The target is a VRR-NUC domain-containing protein from a marine sediment metagenome.

Target sequence: MKESDLKKTVKDYLQIGMNQGKWYYDRLNSGYAFVGTPQHPRRIKLCREGTSDFMVIMGVPVIDQWDNEAPIHRGCLVRLIFLELKSEKGKQRQEQEWFQKDVEEQGAEYFIIHSIEELQEILG

Starting binder: DRRRRKLVRFFRDFAEADGVDPRLFDLLYEIVMNQLKEQKNNELMREVERAFEAFRAREKERARQ

Co-folded model of the target and the binder:
């Protein structure tokens, strides 16, 4: 199936990058009910219906801005990225839309990808 | 086990970085602990908890000064 072929290709690509130290990735299982830890209850359940197929965590060094007379601050951007894989004709389900809204409200990124080329554009 | 050590390394690096969004880091903590709990990795869970508490302590001190 085309979606299953894409998942395999994406998994292999993400694994190569993780071996190179570029990011951490994992597959996300749906169907588990998890509401966080006792110390830090969360509104987002990462094993809920609609959870994306993959998660990627990467750091991007913040380059100082130079266009003014002094550098602005340095830091490390954290990107938490959720990836939903769809075949060329695949569409997002309502539960996936709700998951997207929830994670984006928390500062994470969410993408629907139909090809490895789209993923490469997102991750660089 | 090697995979989980990579995850914890990313977490600790982010805990020490400047400018990390506390809400995003809270979400990251939840994700990391969930993955370590699924693998019953108590040693790494304690490492993550220490890094998180240190992050929260620095956040609290920054807000008060």
């Amino acid at each position: 199936m085309k979606e299953s072929d894409l998942k395999k290709t994406v998994k292999d690509y993400l694994q190569i990058g993780m071996n190179q130290g570029k990011w951490y990735y994992d597959r996300l299982n749906s169907g588990y009910a998890f509401v966080g830890t006792p110390q830090h209850p969360r509104r987002i359940k990462l094993c809920r219906e609609g959870t994306s197929d993959f998660m990627v965590i990467m750091g991007v060094p913040v380059i100082d801005q130079w266009d003014n007379e002094a550098p602005i601050h340095r830091g490390c951007l954290v990107r938490l990225i959720f990836l939903e894989l769809k075949s060329e004709k695949g569409k997002q389900r309502q539960e996936q839309e709700w998951f997207q809204k929830d994670v984006e409200e928390q500062g994470a990124e969410y993408f629907i990808i139909h090809s490895i080329e789209e993923l490469q554009e997102i991750l660089g | 086990d090697r995979r989980r050590r990579k995850l914890v390394r990313f977490f600790r690096d982010f805990a020490e970085a400047d400018g990390v969004d506390p809400r995003l880091f809270d979400l990251l903590y939840e994700i990391v602990m969930n993955q370590l709990k699924e693998q019953k990795n108590n040693e790494l869970m304690r490492e993550v908890e220490r890094a998180f508490e240190a992050f929260r302590a620095r956040e609290k001190e920054r807000a008060r000064q």

Every structure and effect on binding described here is computed, not measured in an experiment.

## Variant 1: V20N

Problem: Does V20N loosen the binder's hold on the target?

Solution: No, the predicted hold becomes much firmer. In the loop between the binder's first two helices, V20 only rests against target V78. Asparagine hydrogen-bonds to the backbone of target C76 and V78 and packs against L77 and V78, and the pose shifts, adding contacts nearby. The amide probably helps by satisfying backbone groups on this strand, which valine's side chain cannot do. This becomes the working design.

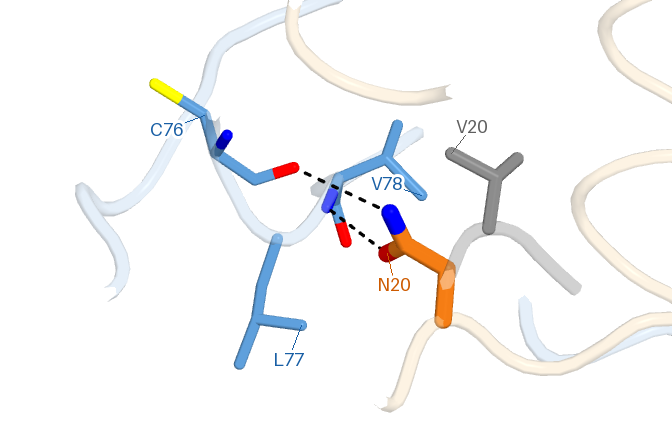
V20N beside target C76, L77 and V78, with the old side chain gray, the new one orange and target residues blue. Throughout, dashed lines are the polar contacts of just the one model drawn; the text counts only contacts that most of the models share.

## Variant 2: F14Y

Problem: Claim: the F14Y variant is a better binder than the working design. Agree or disagree?

Solution: Disagree; it is predicted to bind worse. F14, in the binder's first helix, lies against target I57 to G59 and C76 to V78. Tyrosine adds hydrogen bonds to the M58 and G59 backbone but loses I57 and L77. The new bonds apparently don't repay the lost hydrophobic packing, and F14 stays.

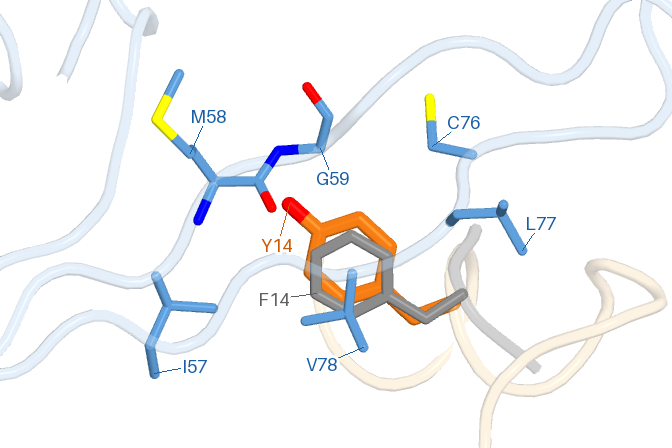
F14Y with target I57 to G59 and C76 to V78.

## Variant 3: L24N

Problem: How does L24N stack up against the working design?

Solution: Far behind it in predicted binding. From the binder's second helix, L24 packs against target V78, L80, G107 and A108. Asparagine loses all that packing, keeping only the backbone-to-backbone hydrogen bond with target Q106, and the pose shifts. A polar amide seems a poor fit for this greasy patch, so L24 stays.

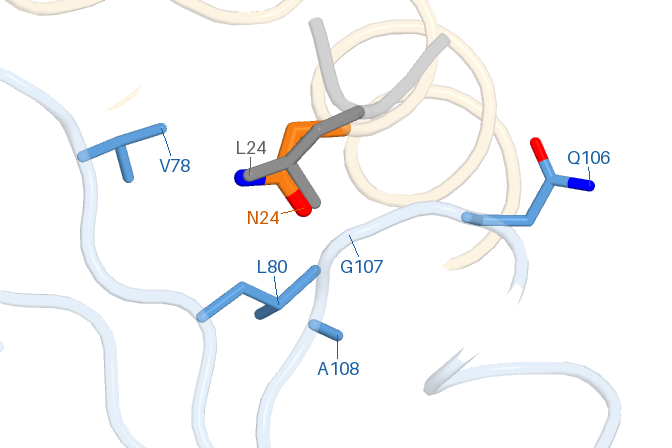
L24N with target V78, L80 and Q106 to A108.

## Variant 4: R3P and F10I

Problem: Could R3P and F10I together boost affinity?

Solution: No, predicted binding drops. Both sit in the first helix. Proline keeps R3's packing on target M18 and Y24 but loses its salt bridge to D26 and hydrogen bond to the Y25 backbone. I10 trades target W23 for I57 and V78, while binder F14 loses I57 and M58. Either swap could be responsible, and neither is kept.

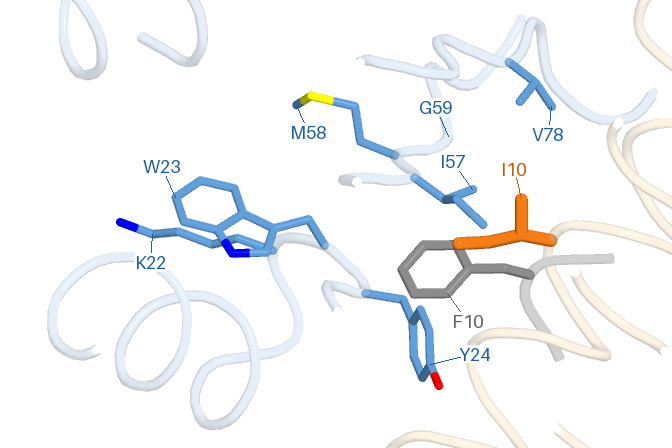
F10I with target K22 to Y24, I57 to G59 and V78.

## Variant 5: K6W and R23E

Problem: Do K6W and R23E weaken the binder's grip?

Solution: Yes, the predicted grip is far weaker, and the model cannot place the binder reliably. In the working design, first-helix K6 hydrogen-bonds to the target's M18 backbone, while second-helix R23 bonds to the E105 backbone and packs on Q106. Tryptophan's bulk or a negative charge near E105 might be the trouble, but there are no dependable new contacts to check. Both are dropped.

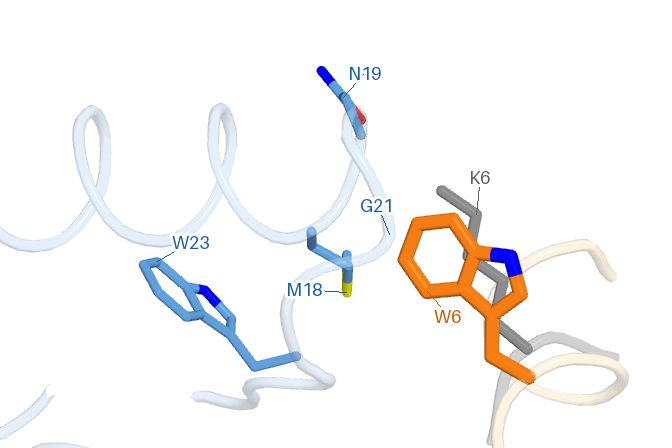
K6W laid onto the earlier design's pose, near target M18, N19, G21 and W23.

## Variant 6: D13E and F14L

Problem: Claim: D13E with F14L improves on the working design. Agree or disagree?

Solution: Disagree; the pair is expected to bind worse. In the first helix, D13 packs on target C76 and shares a backbone hydrogen bond with it, whereas E13 finds no lasting contact. L14 retains only target C76 and V78 from the ring's broad footprint. Both positions lose contacts, so the blame can't be assigned from this variant, which is set aside.

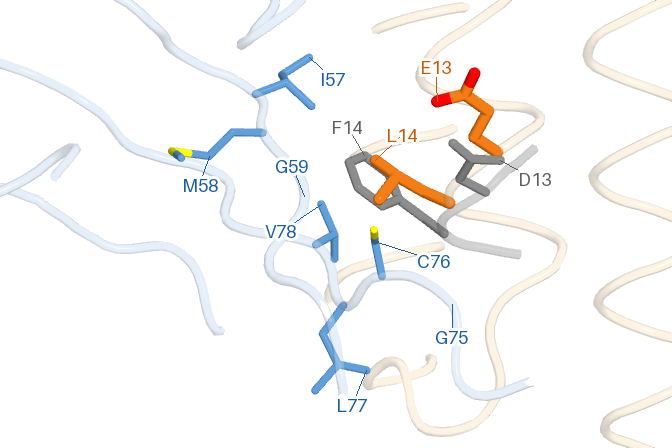
F14L and D13E with target I57 to G59 and G75 to V78.

## Variant 7: F14L

Problem: Where does F14L alone stand against the working design?

Solution: Behind it, by prediction. Leucine again touches target C76 and V78 but misses I57, M58, G59 and L77. This swap is therefore harmful even without D13E, probably because leucine is too small to span both target strands. F14 remains.

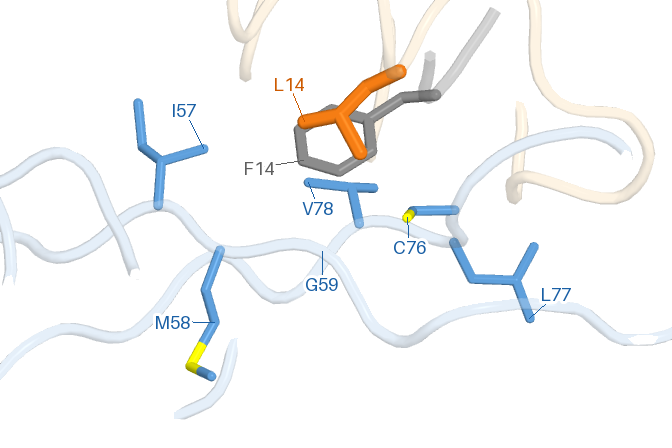
F14L with target I57 to G59 and C76 to V78.

## Variant 8: L27F

Problem: Could L27F strengthen binding?

Solution: Yes, the model expects stronger binding. L27, in the second helix, packs on target L80 and Q106. Phenylalanine keeps both and also reaches I44, F82 and V103. The ring seems to fill a hydrophobic hollow that leucine only partly occupies, outweighing a lost hydrogen bond between binder Q35 and target D26. L27F joins the working design.

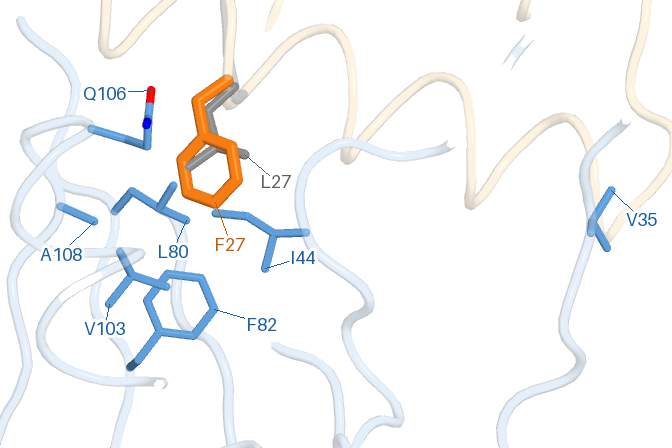
L27F with target V35, I44, L80, F82, V103, Q106 and A108.

## Variant 9: R23K

Problem: Does R23K reduce how well the binder holds on?

Solution: No, the predicted hold is about the same. Like arginine, lysine hydrogen-bonds to the target's E105 backbone and packs against Q106. Either long, positively charged side chain appears to serve at this end of the target's helix. The working design keeps R23.

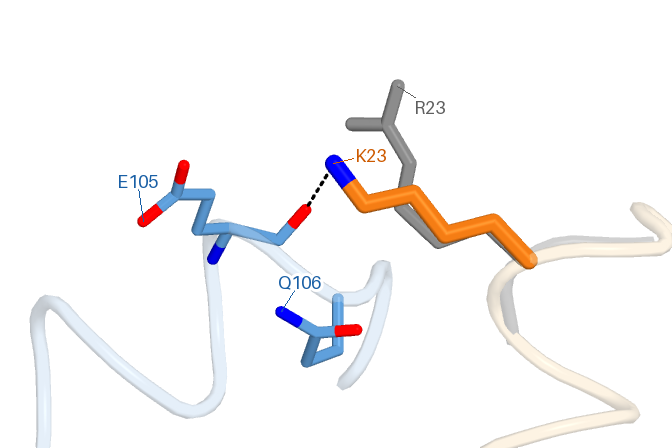
R23K beside target E105 and Q106.

## Variant 10: K6L and D13S

Problem: Claim: K6L with D13S beats the working design. Agree or disagree?

Solution: Agree, it is predicted to bind better. L6 gives up lysine's hydrogen bond to the target's M18 backbone and only grazes M18, G21 and W23. D13 by now just brushes target C76, whereas S13 hydrogen-bonds to its backbone. Binder Q35 also regains its bond to target D26, while binder F10 loses target Y24. Serine's new bond is a plausible benefit, but neither swap is tested alone. Both are carried forward.

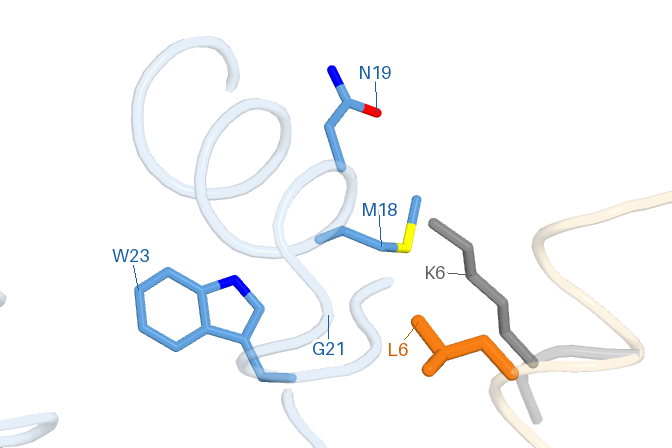
K6L near target M18, N19, G21 and W23.

## Variant 11: Q35I

Problem: How does Q35I compare with the working design?

Solution: Roughly level in computed binding. This second-helix position exchanges a hydrogen bond to target D26 for packing on Y24 and F34. Elsewhere, binder E30 gains a salt bridge to target R42 and binder N34 bonds to the target's V35 backbone, but binder F27 and I31 lose their packing on V35. The gains and losses seem to cancel, and Q35 stays.

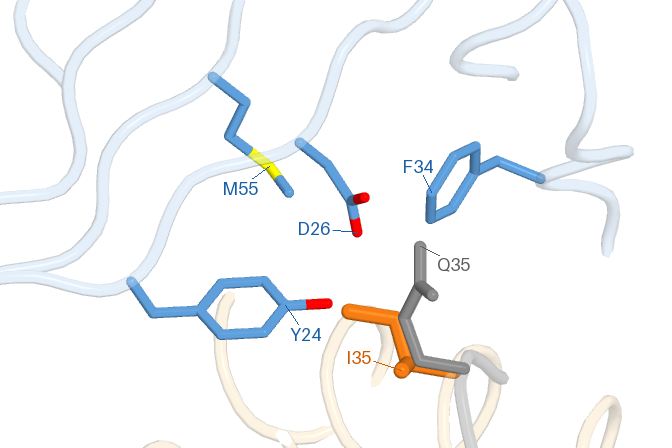
Q35I with target Y24, D26, F34 and M55.

## Variant 12: N20V and L28F

Problem: Might N20V and L28F raise affinity?

Solution: No, predicted binding falls sharply, with no trustworthy pose. Restoring valine removes the amide that bonds to the target's C76 and V78 backbone, undoing variant 1's gain. In the second helix, phenylalanine might also crowd target I57, where L28 packs, though its share of the loss is unknown. Neither swap is kept.

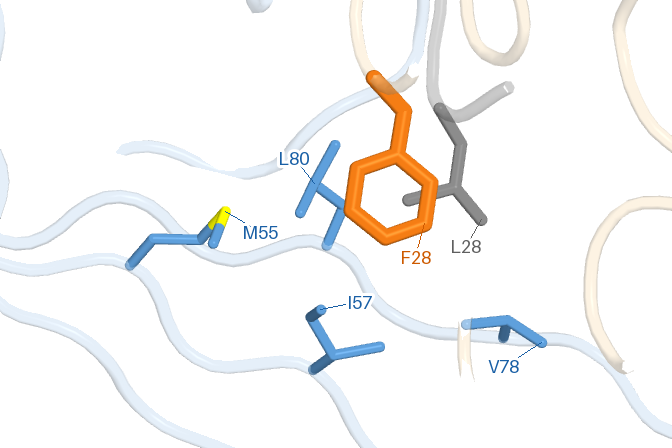
L28F near target M55, I57, V78 and L80.

## Variant 13: L24I and F27D

Problem: Do L24I and F27D loosen the binder's hold?

Solution: Yes, the predicted hold is much weaker, and no convincing binding position emerges. The original residues flank target L80 from neighboring helical turns. Aspartate would bring a charge to the hydrophobic hollow around target I44, F82 and V103, and isoleucine changes the shape offered to V78. The charge is the likelier culprit on chemical grounds, but the effects aren't separated. Both are dropped.

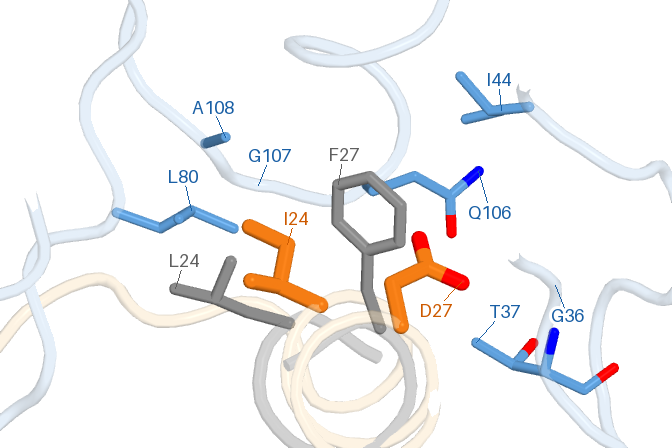
L24I and F27D laid onto the earlier design's pose, near target G36, T37, I44, L80 and Q106 to A108.

## Variant 14: E16Y and F27I

Problem: Claim: E16Y with F27I makes a better binder. Agree or disagree?

Solution: Disagree; the prediction is weaker binding. E16, late in the first helix, only skims target R74, and tyrosine makes no consistent contact. I27 keeps target I44, L80 and F82 but loses V35, V103 and Q106. Binder F14 also loses target I57 to G59, which binder F10 partly picks up. Thinner packing may explain the result, though neither swap is isolated. The working design is unchanged.

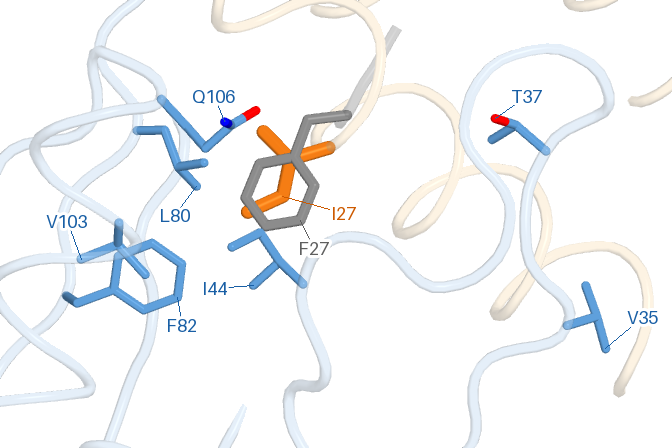
F27I with target V35, T37, I44, L80, F82, V103 and Q106.

## Variant 15: F14W

Problem: How does F14W stack up against the working design?

Solution: It trails in predicted binding. Tryptophan keeps all of phenylalanine's target partners except L77. However, binder S13 and N20 both lose their hydrogen bonds to the target's C76 backbone, and N20 stops packing on V78. The larger ring may push its neighbors out of position. F14 stays, having outperformed smaller, larger and more polar replacements.

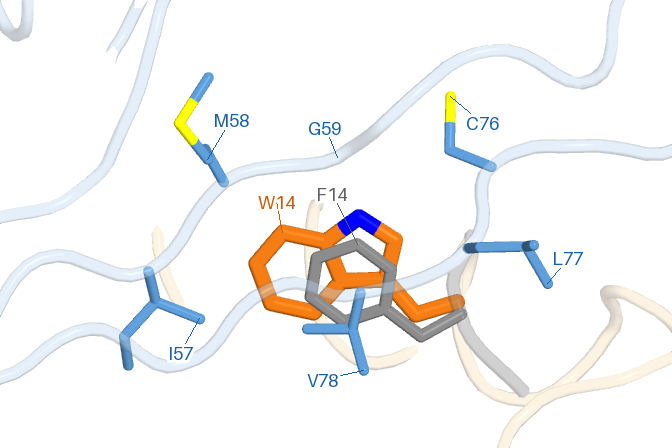
F14W with target I57 to G59 and C76 to V78.

## Variant 16: L24K and E30D

Problem: Could L24K and E30D together tighten binding?

Solution: No, binding is expected to weaken. K24 adds a hydrogen bond to the target's V78 backbone and still packs on V78 and G107, but loses L80 and A108. Farther along the second helix, E30 lies against target V35, G36 and T37, whereas D30 only brushes V35 and R43. Binder S13 also loses its bond to target C76, and N20 its packing on V78. The pair is not kept.

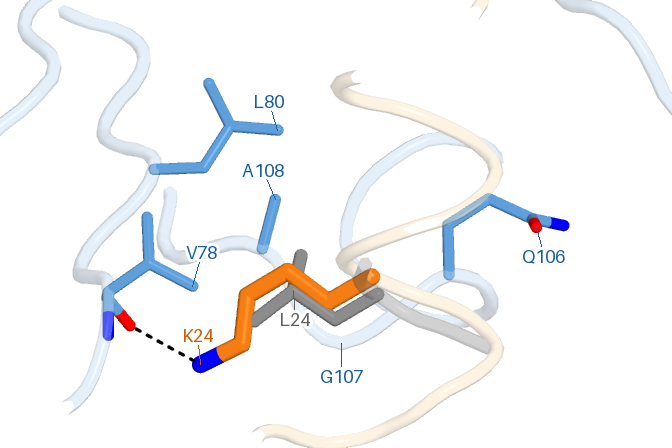
L24K with target V78, L80 and Q106 to A108.

## Variant 17: E30D

Problem: Does E30D alone weaken the hold?

Solution: No, the computed hold is essentially unchanged. The shorter acid packs on target G36 and hydrogen-bonds to the T37 backbone, so this target loop seems to accept either length. That points to L24K as the main cost in variant 16, consistent with position 24 needing hydrophobic packing. E30 stays.

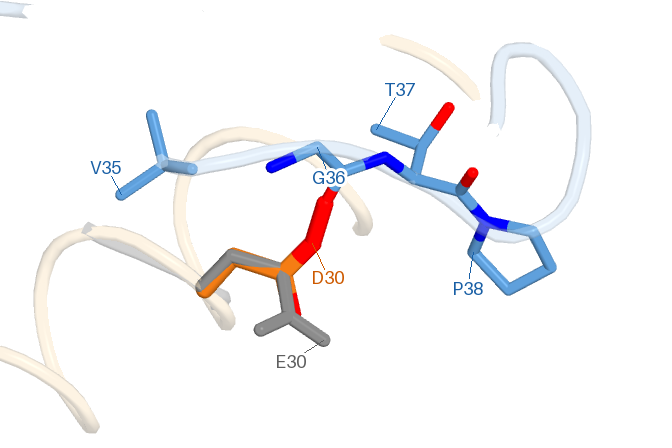
E30D beside target V35 to P38.

## Variant 18: L28Q and E38V

Problem: Claim: L28Q with E38V outdoes the working design. Agree or disagree?

Solution: Disagree; it is predicted to bind far worse, and its placement is uncertain. In the second helix, L28 packs on target I57, while E38 hardly reaches target Y32. Glutamine would put a polar group against a hydrophobic partner, and valine generally suits helices less well than glutamate. Either could contribute, and neither is kept.

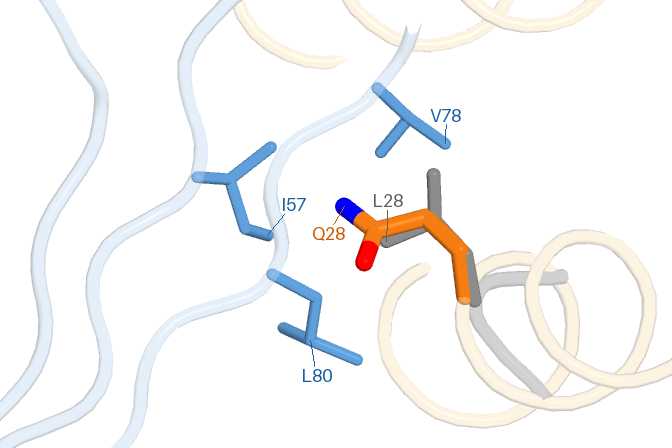
L28Q laid onto the earlier design's pose, near target I57, V78 and L80.

## What this target wants

The best design overall is variant 10, which carries K6L, D13S, V20N and L27F. It is predicted to bind far better than the starting design, with a confidently modelled interface.

Final binder: DRRRRLLVRFFRSFAEADGNDPRLFDFLYEIVMNQLKEQKNNELMREVERAFEAFRAREKERARQ

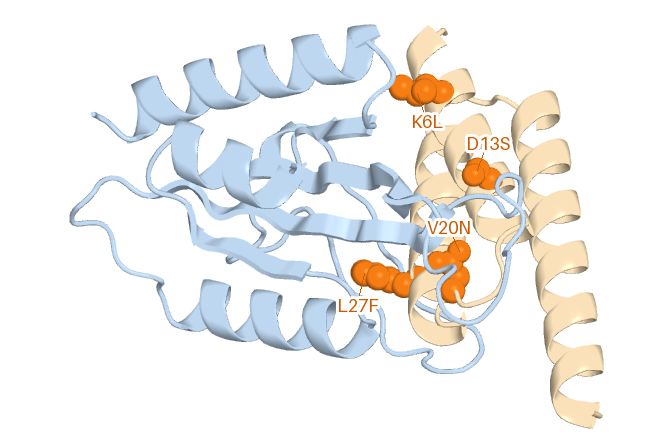
The final complex, with the target pale blue, the binder pale orange and side chains that differ from the start as orange spheres.

The predictions favor well-fitted hydrophobic side chains at the center of the interface. That means phenylalanine at binder position 14, spanning target I57 to G59 and C76 to V78; leucine at 24, against V78 and L80; and phenylalanine at 27, reaching I44, F82 and V103. Binder L28 and I31 extend this surface over target I57, L46 and M55, though neither is changed on its own.

Beside that core, the predictions favor compact polar side chains that bond to the target's backbone: asparagine at binder position 20 and, less certainly, serine at 13, which is only tried together with L6. Binder R3's salt bridge to target D26 may also be worth keeping. The edges are more forgiving, accepting arginine or lysine at binder position 23, either acid at 30, and glutamine or isoleucine at 35.

The predictions argue against resizing the ring at binder position 14, putting polar or charged groups into the hydrophobic core, and giving up core packing for an extra hydrogen bond.